The binder, a nanobody, covered an acidic surface of helices and loops on a TerB-C domain-containing protein from Gammaproteobacteria, where glutamates and aspartates lay among tyrosines, valines and a proline.

Target sequence: MKNYPSLRNLLISIFSVDVGLEESDEIAALDSVLNDPVQRADIEDELRQLFQDSSISWSDLLENDEYVVYPADDEVDAKEYVVESLWNRVFPNEKVP

Starting binder sequence: EVQLVESGGGVVQPGGSLRLSCAASGFRFSFRTMSWVRQAPGKGPEWVSSISRFSGETYYADSVKGRFTISRDNSKNTLYLQMNSLRPEDTALYYCARERSYGPGEFDKSSQGTLVTVSS

Predicted complex (target, then binder):
């Protein structure tokens, strides 16, 4: 979690229940962030690192003491959410690692 | 254990009404988009209606707009379908389904279904 500050900010500011955006508004907000080359580069680097990180819990990434984005059934369900909501949008022409 | 249990089906005359219920357990109901799907005898599944997570926007198939109303009570973990002005073509097995995190119309859990028969 602490190694992924840009992803954490996305989850808190765009995807969390407290923000309350619908899916189309989440997509638009993410696109706005990705239009900034510096933020895009940070997010891309963090996503690549995240998907290589065998120590993280996908469920804890999405639901923890700080925020709730998606209370998944298990790790597989949680990872699918991240793939669909972030990886596929940031890297639409790449397969998930 | 994730469970979806529906009720409220039966036989009704054309123009009549029925209310279906779907009781959910084993997951955070309010965080999930829920749907009603029906399957007429000898046909494939047909999406009927969806309600988004929380206090939810509602969506309907053209064939049921204005006659059916989807709703949810998050405090009771229950999904509803109010069906009015029923027609013989509404005859089907109706089941509730939980949508995957992304992919509208893609379901990862379904109930067994309750039969609705609209017949004179």
């Amino acid at each position: 979690m602490k190694n992924y500050p840009s992803l954490r900010n996305l989850l808190i500011s765009i995807f969390s229940v407290d923000v309350g955006l619908e899916e189309s508004d989440e997509i638009a907000a993410l696109d706005s962030v990705l239009n900034d080359p510096v933020q895009r580069a940070d997010i891309e680097d963090e996503l690549r690192q995240l998907f290589q990180d065998s120590s993280i819990s996908w469920s804890d990434l999405l639901e923890n003491d700080e925020y709730v984005v998606y209370p998944a059934d298990d790790e597989v369900d949680a990872k699918e959410y991240v793939v669909e909501s972030l990886w596929n949008r940031v890297f639409p022409n790449e397969k998930v690692p | 254990e994730v469970q979806l249990v529906e009720s409220g089906g039966g036989v009704v005359q054309p123009g009549g009404s029925l209310r279906l219920s779907c009781a959910a357990s084993g997951f955070r109901f309010s965080f999930r988009t829920m749907s009603w799907v029906r399957q007429a005898p000898g046909k494939g599944p047909e999406w009927v209606s969806s309600i988004s997570r929380f206090s939810g926007e509602t969506y309907y198939a053209d064939s049921v707009k204005g006659r059916f109303t989807i709703s949810r009570d998050n405090s009771k973990n229950t999904l509803y379908l109010q069906m009015n002005s029923l027609r013989p073509e509404d005859t089907a097995l109706y089941y509730c389904a939980r949508e995957r995190s992304y992919g509208p119309g893609e379901f990862d859990k379904s109930s067994q279904g309750t039969l609705v028969t609209v017949s004179s």

All structures and outcomes were computed predictions, and none was tested by experiment. Residues were numbered sequentially along each chain, without an antibody numbering scheme. Each trial was built on and compared with the parent sequence, meaning the best design up to that point.

## Trial 1: position 101

The change evaluated was proline in place of Ser101, and the resulting nanobody was predicted to bind far more tightly than the parent sequence. Both residues rested against target Tyr70 and Tyr81, but with proline the adjacent binder Tyr102 gained packing against target Ile27 and a hydrogen bond to Tyr81. Proline restricts the backbone and may have held the loop in a shape that seated its neighbour better. The change was carried forward.

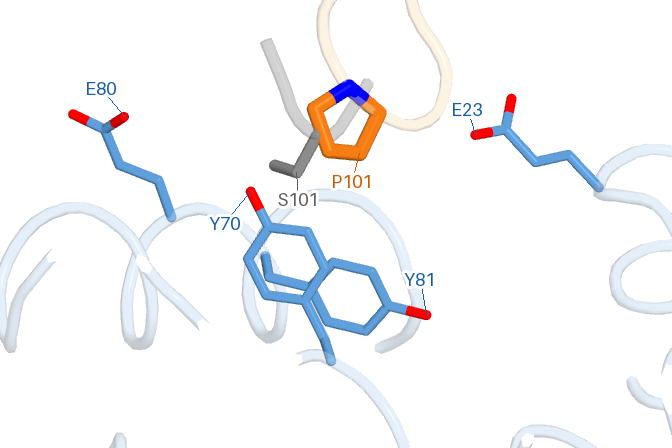
Proline in place of Ser101 near target Glu23, Tyr70, Glu80 and Tyr81, with the old side chain gray, the new one orange and target residues blue. Dashes in these pictures mark polar contacts in a single prediction; the text follows the consensus of the predictions, so the two can differ.

## Trial 2: position 28

The variant with leucine in place of Arg28 was dropped, as its predicted binding was worse. Leucine still lay against target Pro71 but could not reproduce the salt bridge from arginine to target Glu63, which probably accounted for the decline.

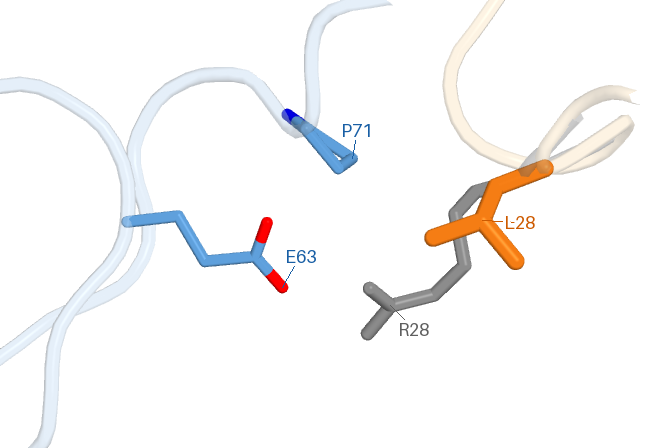
Leucine in place of Arg28, with target Glu63 and Pro71.

## Trial 3: positions 31 and 32

With tryptophan in place of Phe31 and methionine in place of Arg32, the nanobody was expected to bind far less tightly than the parent sequence. Tryptophan kept the contacts with target Val17, Val68 and Pro71, while methionine touched target Tyr70 without arginine's hydrogen bond. Elsewhere, binder Arg53 lost its hydrogen bond to the target Leu21 backbone and its salt bridge with Glu26, binder Phe54 left target Val17, and binder Asp108 approached the like-charged target Asp73. These scattered effects suggested a shift of the binder that could not be assigned to either change alone.

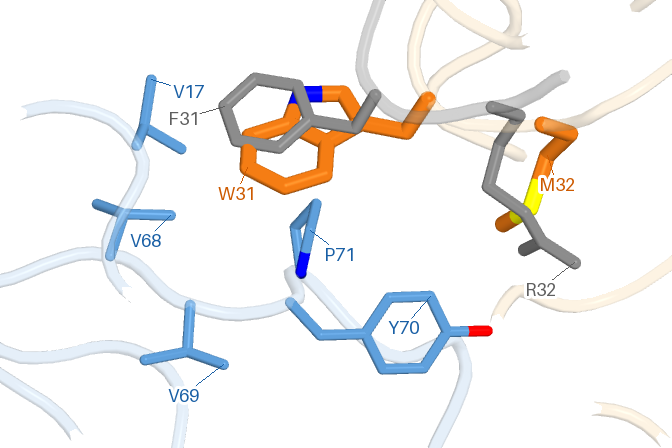
Tryptophan in place of Phe31 and methionine in place of Arg32, with target Val17, Val68, Tyr70 and Pro71.

## Trial 4: positions 53 and 101

There was reason to expect that lysine in place of Arg53, together with serine in place of Pro101, would make binding far weaker. In the parent sequence, Arg53 engaged target Leu21 and Glu26, and Pro101 lay against target Tyr70 and Tyr81. The variant could not be placed reliably on the target, so its contacts were unknown. Undoing the first trial's change was a likely contributor, and the effect of lysine remained unresolved.

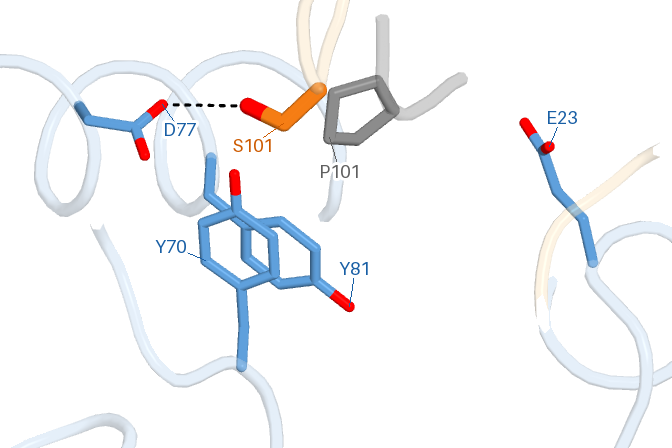
Serine in place of Pro101, with target Glu23, Tyr70, Asp77 and Tyr81.

## Trial 5: position 31

For isoleucine in place of Phe31, the computed verdict was greatly worsened binding. Phenylalanine had covered the nonpolar patch of target Val17, Val68 and Pro71, whereas the variant gave no dependable binding geometry. Because isoleucine is also hydrophobic, shape was the likelier difficulty: a shorter side chain branched next to the backbone may have fitted poorly.

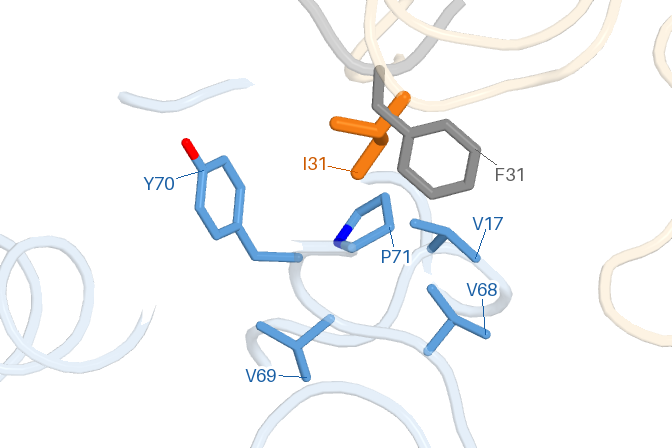
Isoleucine in place of Phe31, with target Val17, Val68, Val69, Tyr70 and Pro71.

## Trial 6: position 102

This trial evaluated asparagine in place of Tyr102, which yielded a far looser predicted binder than the parent sequence. Tyrosine had packed against target Glu23, Ile27, Tyr81, Glu84 and Ser85 and hydrogen-bonded to Glu26 and Tyr81. Asparagine retained a backbone hydrogen bond with target Glu23 and formed hydrogen bonds to Ser85 and Arg89, but the packing disappeared. The new polar contacts apparently could not replace a well-seated aromatic ring.

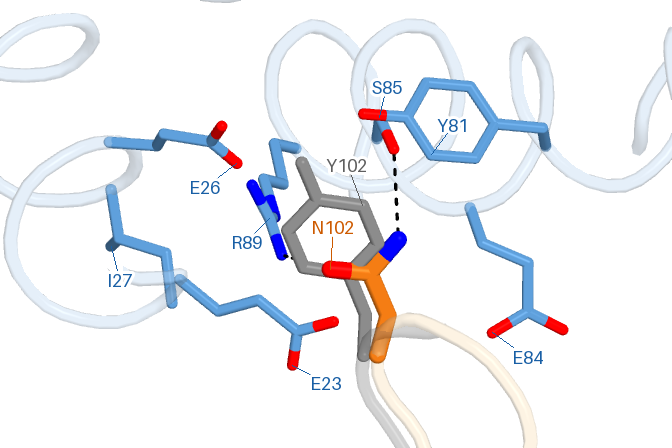
Asparagine in place of Tyr102, with target Glu23, Glu26, Ile27, Tyr81, Glu84, Ser85 and Arg89.

## Trial 7: positions 28 and 55

The variant with threonine in place of Arg28 and lysine in place of Ser55 was predicted to bind better and became the parent sequence. Threonine stayed against target Pro71 while giving up the salt bridge with Glu63. At position 55, serine's hydrogen bond to target Glu22 gave way to a backbone hydrogen bond and packing with the same residue. Lysine's long, positively charged side chain may have suited this acidic region, although neither change was tested alone.

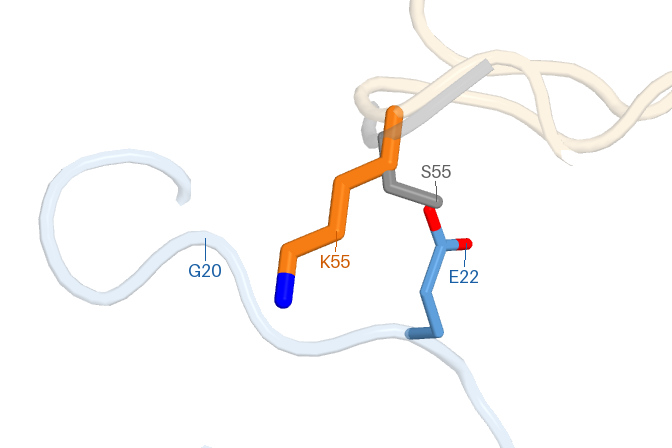
Lysine in place of Ser55, with target Gly20 and Glu22.

## Trial 8: positions 101 and 102

A variant carrying serine in place of Pro101 and proline in place of Tyr102 was expected to bind much less tightly than the parent sequence. Serine only grazed target Tyr70 and Tyr81. The new proline touched target Tyr81, Glu84 and Ser85 but lacked tyrosine's hydrogen bonds and its reach to Glu23 and Ile27. Binder Ser52 and Phe54 also lost contacts with target Glu22 and Gly20, respectively. The value of proline in this loop seemed to depend on its exact position.

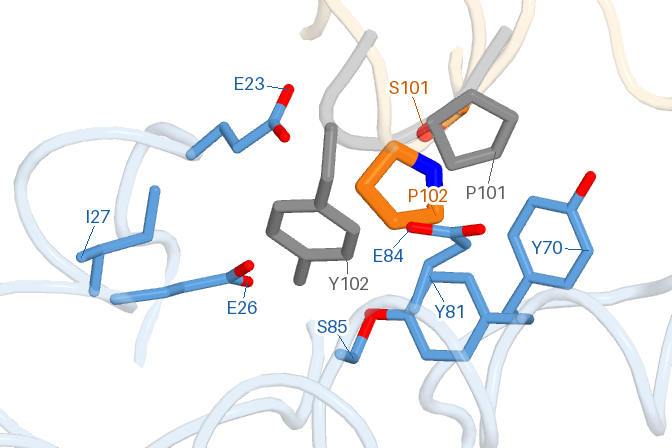
Serine in place of Pro101 and proline in place of Tyr102, with target Glu23, Ile27, Tyr70, Tyr81, Glu84 and Ser85.

## Trial 9: positions 101 and 102

Tyrosine in place of Pro101, combined with tryptophan in place of Tyr102, gave reason to expect far weaker binding. Position 101 still met target Tyr70 and Tyr81, but tryptophan lay against target Glu80, Tyr81 and Glu84 without the former hydrogen bonds. Binder Arg32 lost its packing against target Tyr70, and binder Ser52 and Arg53 lost hydrogen bonds to target Glu22 and Leu21. Together, the larger rings may have been too bulky for the loop to settle as before.

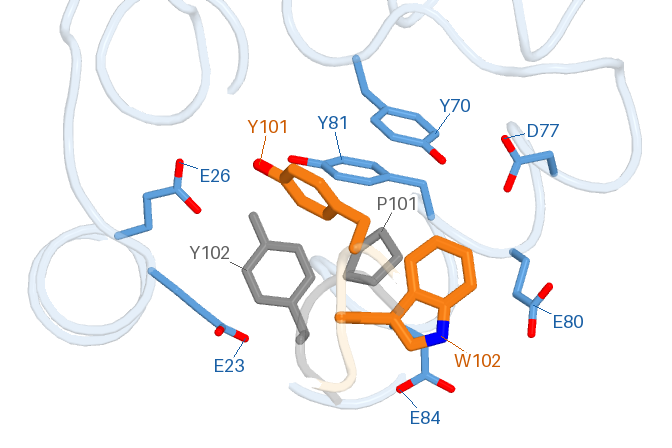
Tyrosine in place of Pro101 and tryptophan in place of Tyr102, with target Glu23, Glu26, Tyr70, Glu80, Tyr81 and Glu84.

## Trial 10: position 101

With histidine in place of Pro101, predicted binding worsened sharply. Histidine kept the packing with target Tyr70 and Tyr81 and added packing and a backbone hydrogen bond with Glu84. Other contacts appeared, including a salt bridge from binder Arg100 to target Glu84, but binder Phe31, Arg32 and Phe54 lost packing with target Val68, Tyr70 and Val17, respectively. The gains apparently did not offset this disturbance or the removal of proline's rigidity.

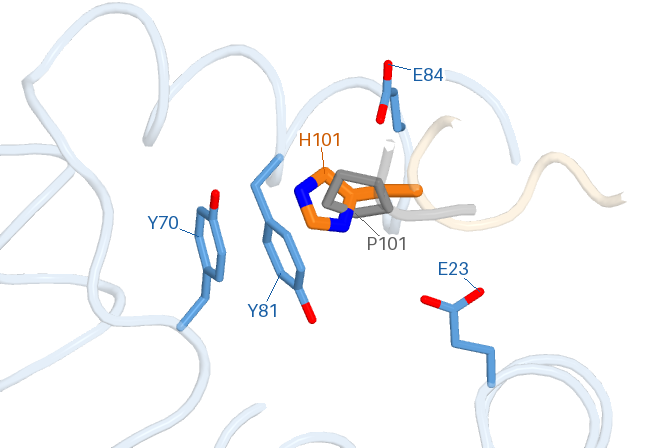
Histidine in place of Pro101, with target Glu23, Tyr70, Tyr81 and Glu84.

## Trial 11: positions 31 and 54

The changes evaluated were leucine in place of Phe31 and leucine in place of Phe54, and the result was predicted to bind about as tightly as the parent sequence. Leu31 kept target Val17 and Pro71 but lost Val68, while Leu54 kept target Gly20 but lost Val17. Some trimming of this nonpolar contact therefore seemed tolerable. Leucine branches farther from the backbone than isoleucine, which may explain the contrast with trial 5. Neither change was retained.

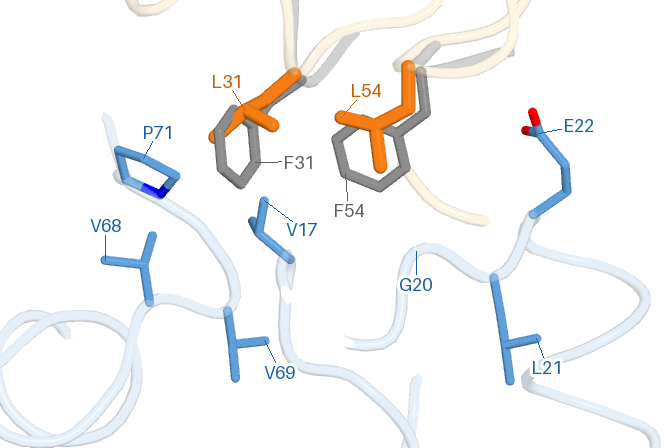
Leucines in place of Phe31 and Phe54, with target Val17, Gly20, Val68 and Pro71.

## Trial 12: position 57

The variant with aspartate in place of Glu57 showed no clear gain or loss in predicted binding and was set aside. Both side chains put a negative charge near target Glu22, so any repulsion presumably persisted.

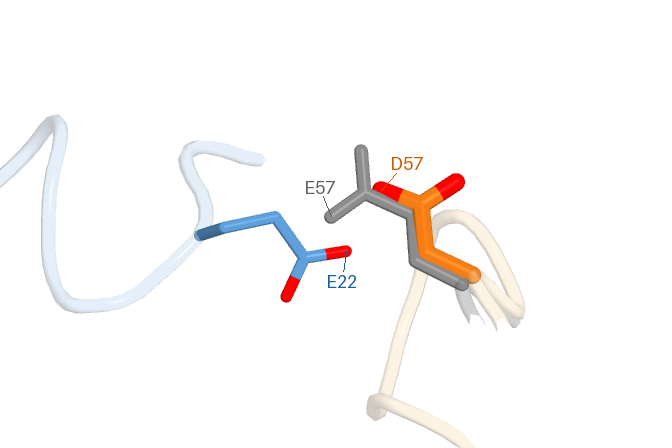
Aspartate in place of Glu57, with target Glu22.

## Trial 13: position 100

With asparagine in place of Arg100, the nanobody was expected to hold the target far less tightly than the parent sequence did. Arginine had formed a salt bridge with target Glu80, and no trustworthy arrangement of the complex emerged for the variant. A short, neutral side chain could not have supplied that charge pairing, a plausible cause of the loss.

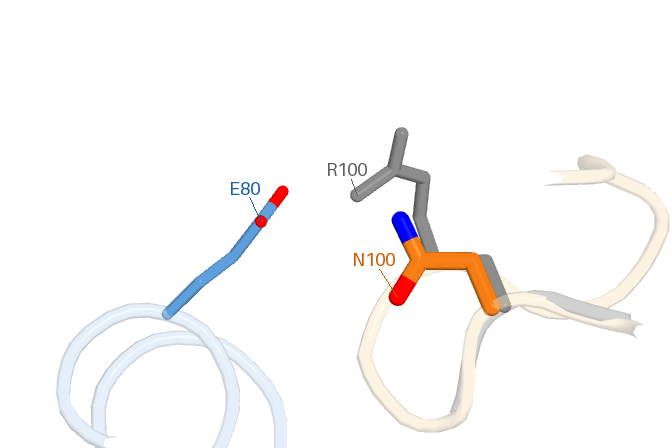
Asparagine in place of Arg100 near target Glu80, with the variant overlaid on the pose of the parent sequence.

## Trial 14: position 103

There was reason to expect that leucine in place of Gly103 would make binding stronger. Glycine had made no consistent contact, whereas leucine lay against target Glu84, presumably along the nonpolar part of its side chain. This appeared to outweigh the loss of contacts from binder Phe54 to target Gly20 and from binder Lys55 to target Glu22. The change was carried forward.

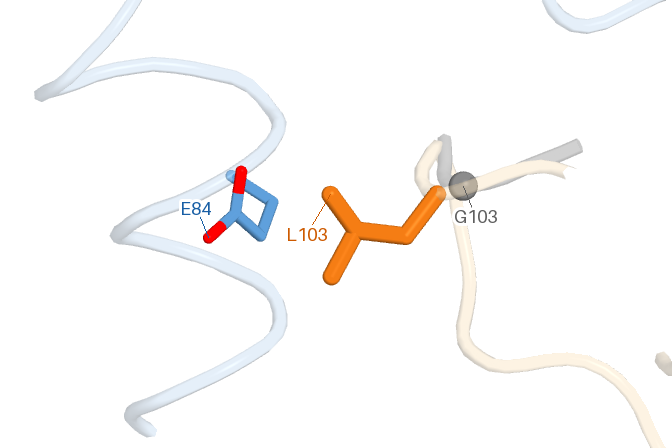
Leucine in place of Gly103, with target Glu84.

## Trial 15: positions 31 and 100

For isoleucine in place of Phe31 together with leucine in place of Arg100, the computed verdict was worsened binding. Isoleucine kept target Tyr70 and Pro71 but no longer reached Val17 or Val68. Leucine made no lasting contact where arginine had paired with target Glu80, though binder Phe54 regained target Gly20. Either change could have contributed, and the contacts did not explain why the decline was milder than in trials 5 and 13.

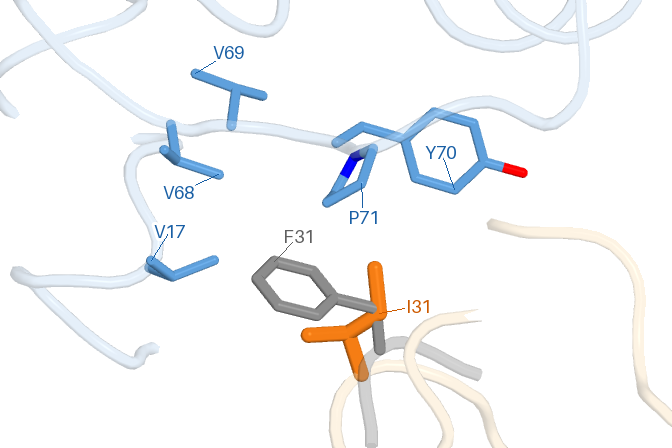
Isoleucine in place of Phe31, with target Val17, Val68, Tyr70 and Pro71.

## Trial 16: positions 52 and 57

This trial evaluated arginine in place of Ser52 and isoleucine in place of Glu57, and produced a looser predicted binder than the parent sequence. Arginine exchanged serine's hydrogen bond to target Glu22 for a salt bridge with Glu23. Isoleucine removed the like charge near target Glu22, but also the packing against it. Although the charges looked better matched, releasing Glu22 may have cost more than was gained.

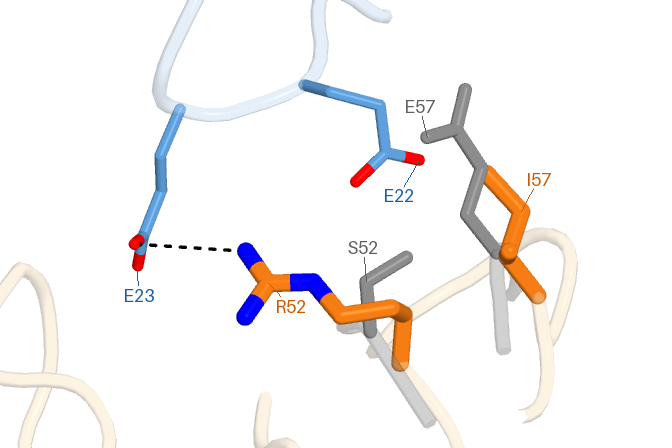
Arginine in place of Ser52 and isoleucine in place of Glu57, with target Glu22 and Glu23.

## Trial 17: position 101

The variant with tyrosine in place of Pro101 was dropped, with far worse predicted binding. Tyrosine kept proline's packing partners, extended to target Glu80 and Glu84, and hydrogen-bonded to Tyr70 and Asp77. However, binder Arg32 lost its hydrogen bond and packing with target Tyr70, and binder Phe31 lost target Val68. As with histidine, a larger residue here seemed to gain contacts at the expense of other binder residues.

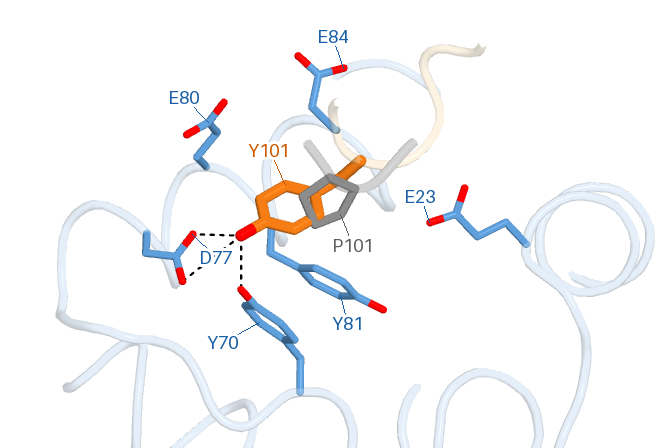
Tyrosine in place of Pro101, with target Tyr70, Asp77, Glu80, Tyr81 and Glu84.

## Overall result

The best design came from trial 14 and was predicted to bind far better than the starting sequence. It carried threonine in place of Arg28, lysine in place of Ser55, proline in place of Ser101 and leucine in place of Gly103.

Final binder sequence: EVQLVESGGGVVQPGGSLRLSCAASGFTFSFRTMSWVRQAPGKGPEWVSSISRFKGETYYADSVKGRFTISRDNSKNTLYLQMNSLRPEDTALYYCARERPYLPGEFDKSSQGTLVTVSS

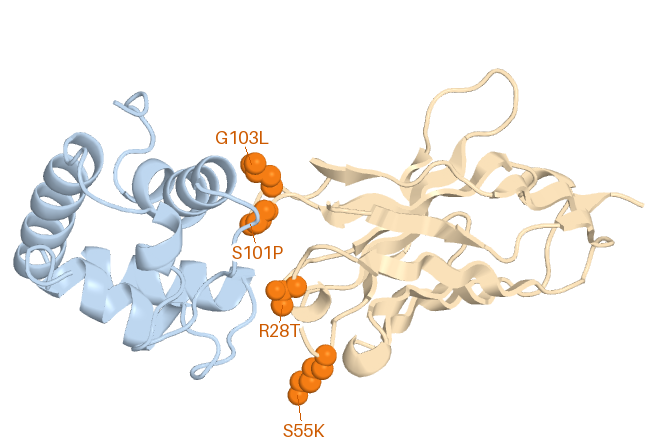
The final complex, with the target pale blue, the binder pale orange and side chains that differ from the start as orange spheres.

## What the predictions favored

The predictions favored an interface centred on binder positions 100 to 103: arginine at 100 to pair with target Glu80, a compact, rigid proline at 101 against Tyr70 and Tyr81, tyrosine at 102 to combine ring packing with hydrogen bonds to Glu26 and Tyr81, and leucine at 103 against Glu84. The target's nonpolar patch around Val17 and Pro71 suited phenylalanine at binder position 31, with leucine tolerated in one paired change. Binder Arg32, Ser52 and Arg53 supplied polar contacts to target Tyr70, Glu22 and Glu26, respectively, although their individual worth was not isolated. Binder Thr28 and Lys55 were supported only as a pair.

The predictions argued against serine or bulky rings at binder position 101, asparagine at 100, isoleucine at 31 and replacement of Tyr102. Added hydrogen bonds and salt bridges were not favored, even on this acidic surface, when they came at the cost of established packing.